# Mutating a nanobody against a YdgH/BhsA/McbA-like protein

The target is a YdgH/BhsA/McbA-like domain-containing protein from Enterobacterales, and the sequence used may be one domain of it.

Target sequence: MIRAAGWITLLSLTSFSAFSSTEIKRSETEKYQHAGHISVSGEHSAEEAMLALHRKTDIAGADVFSVIRLTTSGDGNKWSANAVIYKTR

The site combines a loop (E23 to R26), a strand (S66 to T72) with nearby W79, and a helix face bearing A46, E47, M50, L51 and H54.

The binder is a 113-residue nanobody, numbered sequentially rather than by an antibody scheme.

Starting design: DVQLVESGGGLVQPGGSLRLSCAASESDSSGYLMAWYRQGPGEQRELVAVITDAGSATYADSVKGRFTISRDNAKNMVYLLMSNLRPEDTAVYYCNRILSTPWGQGTQVTVSS

A model of the two together, with the target as the first chain:
């Protein structure tokens, strides 16, 4: 019972070991260099879709992303998202 | 340093309507992807609606067609218009950026005859 509390706290802090990427507003994209587009699908929640965008941005070597769309599929249980990714100049 | 303040909750009869508001204390919340969540008695917090910077909205199935999320980026405001309310909509409602962990106090919505 209590062993999970310590683990959860450490996972929350250490597993949130910073994404190197950051979500930015569309109005801020002008100060960054466009680096491509990414998409994710089949995610179990909006949060998981956002985490997947962070991961793909990091894997692509980009620094920030701007979300274009975050929506459910036609059956309503799976989440998808599209984003534009950017690098610092 | 970013504070999100929810308001507009109250007691309403089934079939009624309420408009919730979400105010940011700083300008850095405007233009981000924003969401409304709710937590009913004894339940986990669940996503209700999300809105992109450009105003594109997505809803949980349980509220689709009854709730409308909107935003006014000039005022740093996000809204949730709730129509045709049901007892099952009774919850504390919260606004936040997705994946943000500091939650506001929320605003209580109670749907009861």
């Amino acid at each position: 019972m209590i062993r999970a509390a310590g683990w959860i706290t450490l996972l929350s802090l250490t597993s949130f070991s910073a994404f190197s990427s950051t979500e930015i507003k569309r109005s801020e994209t002008e100060k960054y260099q466009h680096a491509g587009h990414i998409s994710v699908s089949g995610e179990h929640s909006a949060e998981e879709a956002m985490l997947a965008l962070h991961r793909k941005t990091d894997i692509a070597g980009a620094d920030v992303f701007s979300v274009i769309r975050l929506t459910t599929s036609g059956d309503g249980n799976k989440w998808s998202a599209n984003a534009v990714i950017y690098k610092t100049r | 340093d970013v504070q999100l303040v929810e308001s507009g909750g109250g007691l309403v009869q089934p079939g009624g309507s309420l408009r919730l508001s979400c105010a940011a204390s700083e300008s850095d919340s405007s233009g981000y992807l924003m969401a409304w969540y709710r937590q009913g008695p004894g339940e986990q917090r669940e996503l209700v609606a999300v809105i992109t910077d450009a105003g594109s909205a997505t809803y949980a199935d349980s509220v689709k067609g009854r709730f409308t999320i909107s935003r006014d980026n000039a005022k740093n405001m996000v809204y949730l218009l709730m129509s045709n309310l049901r007892p099952e909509d009774t919850a504390v409602y919260y606004c936040n950026r997705i994946l943000s962990t500091p939650w506001g106090q929320g605003t209580q919505v109670t749907v009861s005859s």

At the outset, CDR1 meets the target's loop, CDR2 its strand and CDR3 mainly its helix. All structures and binding effects here are computed, not observed. Each design mutates the incumbent, the best binder so far.

## Design 1

Compared with the incumbent, the binder carrying Y32→R, A54→Q and T58→H shows a large predicted loss of affinity. In the incumbent, CDR1's Y32 lies against target E23, I24 and K25. In CDR2, A54 grazes target R26, while T58 hydrogen-bonds to the target's L70 backbone and touches T71 and W79. The variant cannot be placed reliably, so the cause is unresolved, although arginine beside the target's positive K25 may be unwelcome.

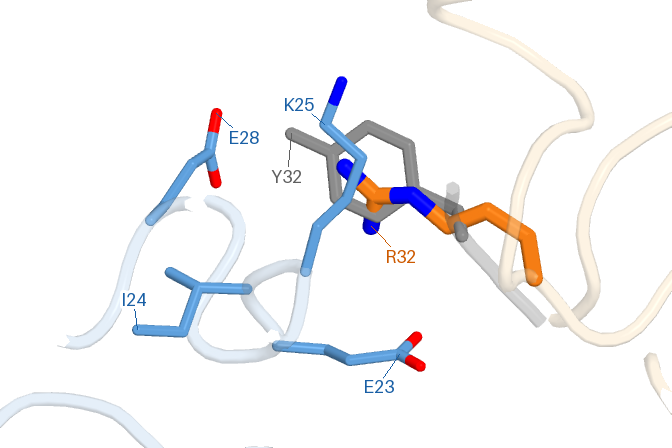
Y32→R near target E23, I24, K25 and E28, with the old side chain gray, the new one orange and target residues blue. Throughout, dashed lines are the polar contacts of just the one model drawn; the text goes by what most predictions agree on, which may be fewer bonds.

## Design 2

Introducing R97→F and I98→R into CDR3 decreases predicted affinity. R97's salt bridge to target E23 disappears, and phenylalanine finds no lasting partner. R98 takes over that bridge but gives up isoleucine's contact with target E47 and M50, while binder L99 trades target L51 for A46. Since the charge pairing survives, lost nonpolar contact with the helix is a plausible cost.

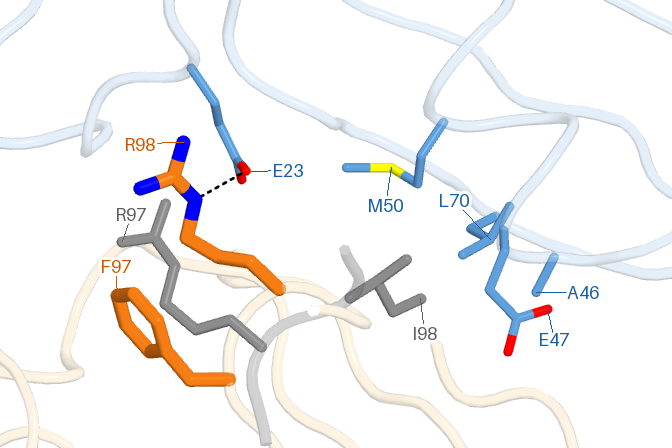
R97→F and I98→R with target E23, A46, E47, M50 and L70.

## Design 3

Predicted binding with S30→D, Y32→L and T58→N worsens. In CDR1, position 30 loses its backbone hydrogen bond to target K25, and L32 reaches target E23 and I24 but not K25. In CDR2, N58 hydrogen-bonds to target T71 and T72, abandoning the L70 backbone and W79. Binder L33 gains target M50, and R97 loses its salt bridge. The new polar contacts apparently fail to repay these losses.

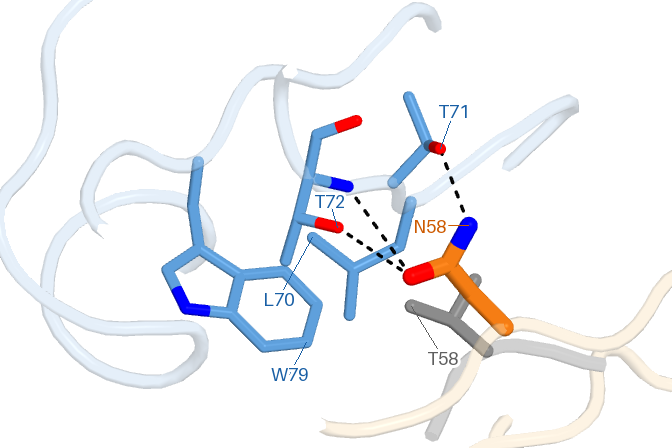
T58→N with target L70, T71, T72 and W79.

## Design 4

If G31→Y, L33→Y and T52→I are applied, binding is predicted to go down. In CDR1, Y31 covers target I24 and K25, where glycine only brushed K25, but binder Y32 loses K25. Y33 hydrogen-bonds to target E23 and touches M50 and V67, giving up leucine's backbone bond to E23 and its L70 contact. CDR2's I52 rests on target V67, I68 and R69, where threonine only skimmed the strand. Contact grows without benefit, perhaps because the extra bulk shifts the fit.

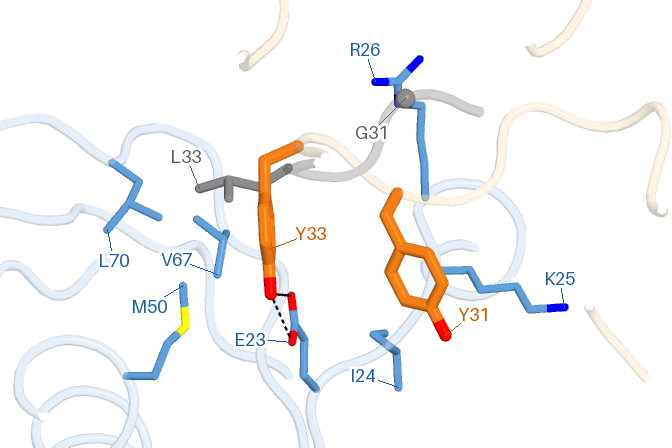
L33→Y and G31→Y with target E23, K25, M50, V67 and L70, the old binder laid onto the new pose.

## Design 5

The calculations indicate that Y32→V with A54→G favors complex formation. V32 retains target E23 and I24 but releases K25, and G54 loses alanine's faint touch on target R26. Next door, binder D53 gains a hydrogen bond to the target's R26 backbone. Glycine's flexibility may let CDR2 settle closer, though neither mutation is isolated. Binder R97's salt bridge to target E23 is lost, so it appears dispensable. This design becomes the incumbent.

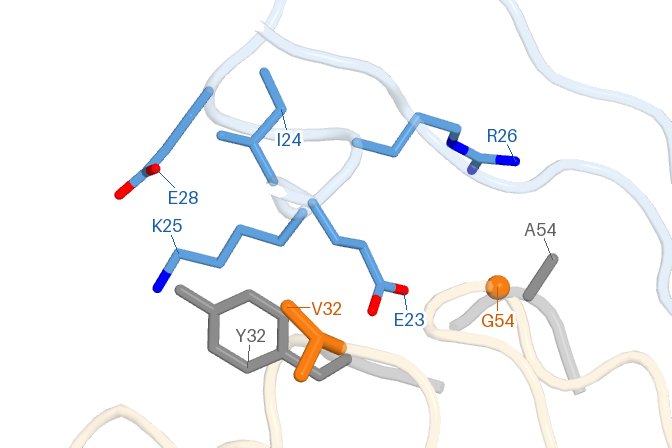
Y32→V and A54→G with target E23, I24, K25, R26 and E28.

## Design 6

The L33→T variant is set against the incumbent, and its predicted binding is superior. This CDR1 leucine touched target E23, M50, V67 and L70. Threonine keeps the backbone hydrogen bond to E23 and the M50 contact, and adds a side-chain hydrogen bond to E23. Binder T52 also gains target R69. A compact hydroxyl donor seems to suit the carboxylate better than leucine or the bulky tyrosine of design 4. T33 is carried forward.

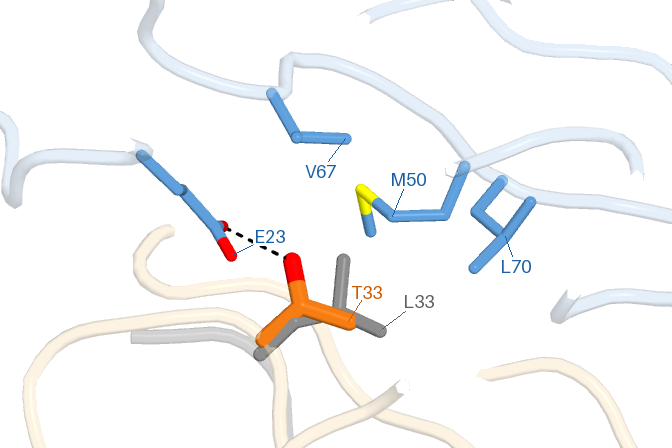
L33→T with target E23, M50, V67 and L70.

## Design 7

Relative to the incumbent, the binder carrying V50→Y and T58→L in CDR2 shows a large drop in predicted affinity. The incumbent's V50 sits against target L70 and W79, while T58 hydrogen-bonds to target T71 and the L70 backbone. No dependable arrangement emerges for the variant. Tyrosine may crowd this nonpolar patch, and leucine lacks threonine's hydroxyl, but their effects cannot be separated.

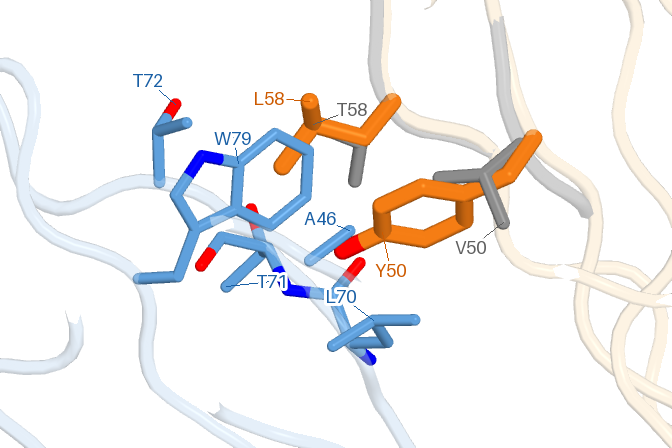
V50→Y and T58→L with target L70, T71, T72 and W79, the variant laid onto the earlier design's pose.

## Design 8

Introducing S30→I, V32→Y and D53→S increases predicted affinity. Position 30 makes no stable contact before or after. The restored Y32 regains target K25, which binder D28 now also binds through its backbone. In CDR2, S53 exchanges aspartate's contacts with target K25 and R26 for hydrogen bonds to E23 and the V67 backbone. Binder T52 also bonds to that backbone, while T33 releases target M50 and V50 releases target W79.

Serine can donate to a carboxylate that aspartate would repel, which may draw CDR2 onto the strand, although the three mutations share the credit. All enter the incumbent.

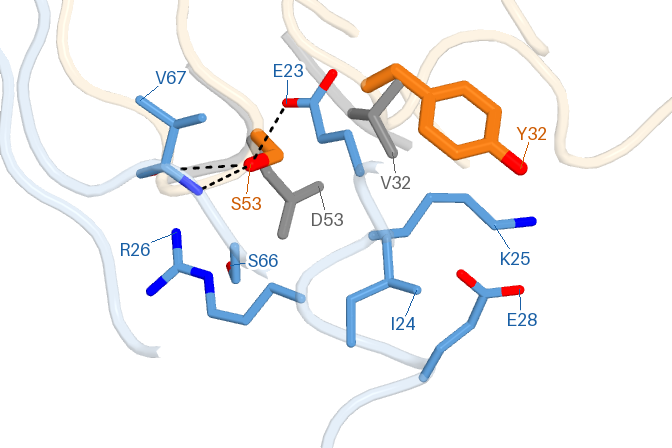
V32→Y and D53→S with target E23, I24, K25, R26 and V67.

## Design 9

Predicted binding with T101→I holds about level. Neither side chain at this CDR3 position touches the target consistently, so added hydrophobicity probably has nothing to act on. The incumbent keeps T101.

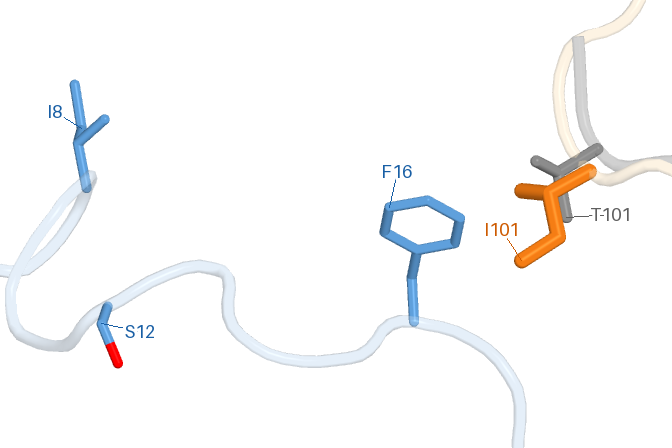
T101→I with target I8, S12 and F16.

## Design 10

If I30→S, S53→D and I98→L are applied, binding is expected to fall. Position 30 stays out of contact, and L98 meets target A46, E47 and M50 as isoleucine did. D53 returns to target K25 and R26, forfeiting serine's bonds to E23 and V67, and binder T52 loses its bonds to the target's V67 and I68 backbone. This partial reversal of design 8 points to S53 as an organizer of CDR2, without isolating it.

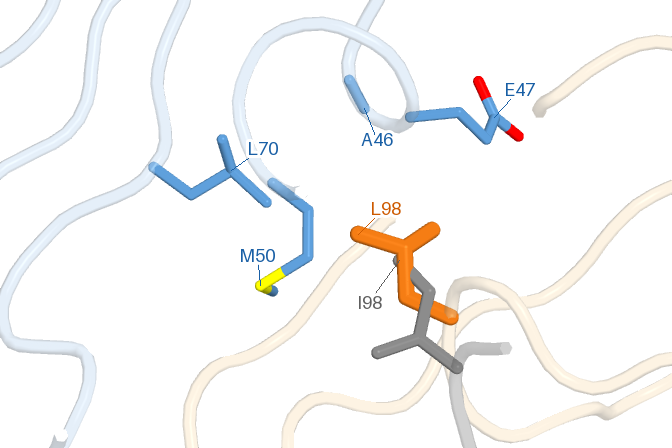
I98→L with target A46, E47, M50 and L70.

## Design 11

The calculations indicate that T33→R with T101→L strongly disfavors complex formation. The incumbent's T33 holds target E23 through backbone and side chain, whereas T101 is unengaged. The variant has no trustworthy docked structure. Because isoleucine was tolerated at 101, R33 is the likelier cause: its charge complements E23, but it may be too long to fit.

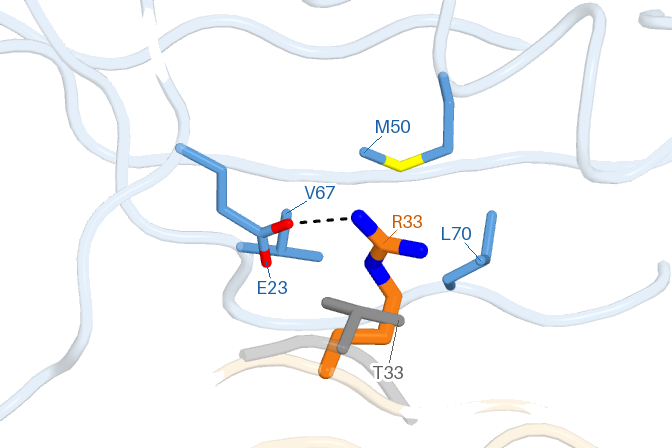
T33→R with target E23, M50, V67 and L70.

## Design 12

The variant with T52→V, G55→P and R97→T is set against the incumbent, and its predicted binding is far inferior. V52 resembles threonine in shape and still touches the target strand, but lacks the hydroxyl and loses the bonds to the V67 and I68 backbone. P55, like glycine, only grazes target R26, and T97 drops a marginal contact with target E23. Binder S53 loses its bond to E23, and G54 its bonds to target R26 and V67. The missing hydroxyl, proline's rigidity or both may unravel the CDR2 network.

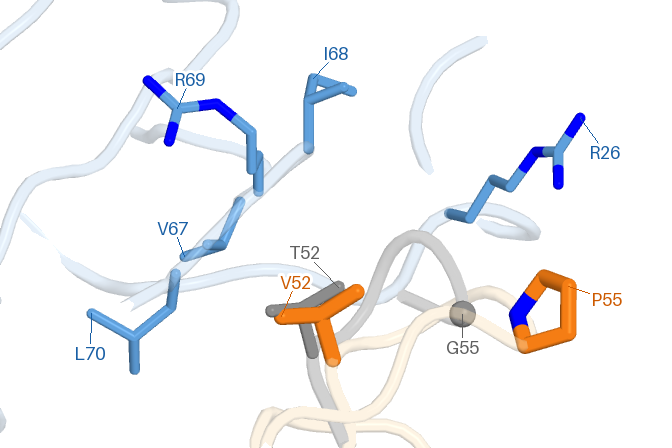
T52→V and G55→P with target R26, V67, I68, R69 and L70.

## Design 13

Against the incumbent, the binder carrying G31→D, Y32→N and G55→A shows a loss of predicted affinity. D31 gains contact with target K25 and hydrogen bonds to S27, but N32 keeps only target E23, losing I24 and K25. A55 loses glycine's slight contact with target R26. Binder D28, T52 and G54 also shed hydrogen bonds. Asparagine may be too polar to cover the loop as tyrosine or valine did, though either glycine replacement could contribute.

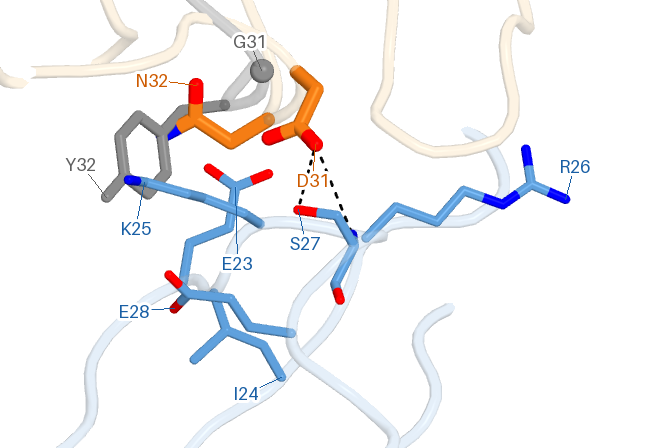
Y32→N and G31→D with target E23, I24, K25, R26 and S27.

## Design 14

Introducing G55→D leaves predicted affinity essentially unchanged. Aspartate turns a glancing CDR2 contact with target R26 into a salt bridge. The cost of stripping water from both charges may cancel the attraction. The incumbent keeps G55.

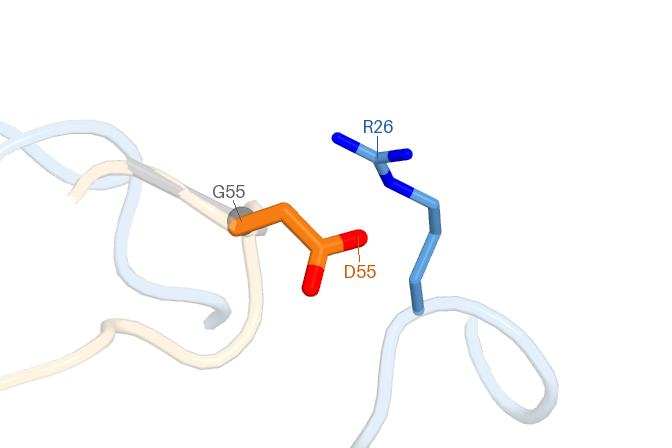
G55→D with target R26.

## Design 15

Predicted binding with G54→D, I98→Y and T101→L worsens sharply. D54 keeps the backbone bond to target V67 and touches I68, but loses the bond to R26. Y98 retains target M50 and hydrogen-bonds to H54, giving up A46 and E47. L101 remains unengaged. Binder S53 also loses its bond to target E23, and L99 loses target M50. Larger side chains may be disturbing both CDR2 and the helix contact.

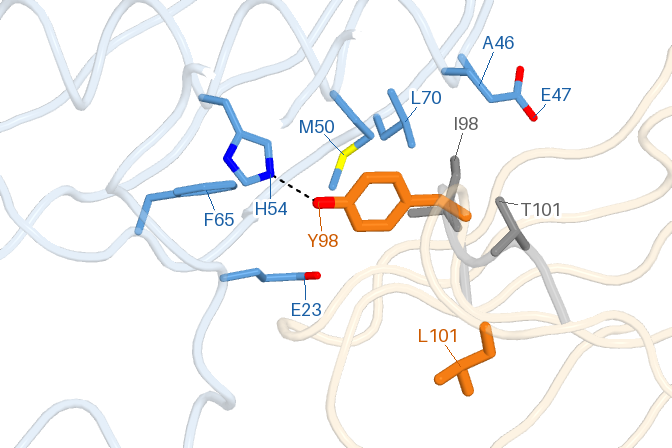
I98→Y and T101→L with target A46, E47, M50 and H54.

## Design 16

If D28→G is applied, binding is predicted to stay about flat. This CDR1 position loses its salt bridge and backbone hydrogen bond to target K25, while binder V50 regains target W79. Either the bridge contributes little or the changes offset each other. The incumbent keeps D28.

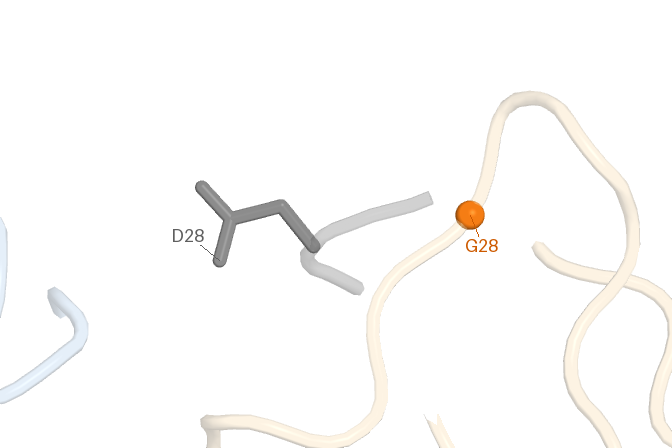
D28→G, with the old binder laid onto the new pose and no target residue close enough to draw.

## The final design

Design 8 is the best overall, differing from the start by S30→I, L33→T, D53→S and A54→G. Its predicted binding is far better than the starting design's, and its interface is modelled with confidence.

Final design: DVQLVESGGGLVQPGGSLRLSCAASESDSIGYTMAWYRQGPGEQRELVAVITSGGSATYADSVKGRFTISRDNAKNMVYLLMSNLRPEDTAVYYCNRILSTPWGQGTQVTVSS

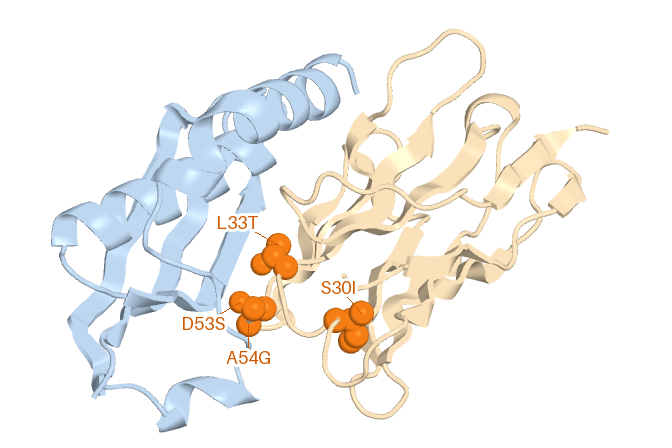
The final complex, with the target pale blue, the binder pale orange and side chains that differ from the start as orange spheres.

## What this target wants

The predictions favor small hydroxyl-bearing side chains facing the target's E23 and strand backbone. Binder T33 and S53 hydrogen-bond to E23, while T52, S53, G54 and T58 bond along the backbone from V67 to L70, with glycine likely supplying flexibility. Only T33's benefit is isolated; the other preferences are inferred from combined mutations.

Around this polar core, the models favor Y32 over the target loop, with valine also workable, and aliphatic I98 and L99 against the helix. Binder V50 rests against target L70. Framework Y37 bonds to target E47 and framework L47 touches target W79, though neither was varied.

The predictions argue against long or bulky residues at binder positions 33, 50, 54 and 98, aspartate at 53, proline at 55, and replacing threonine at 52 or 58. Salt bridges from binder positions 28, 55 and 97 appear to offer little, as does added hydrophobicity at 101.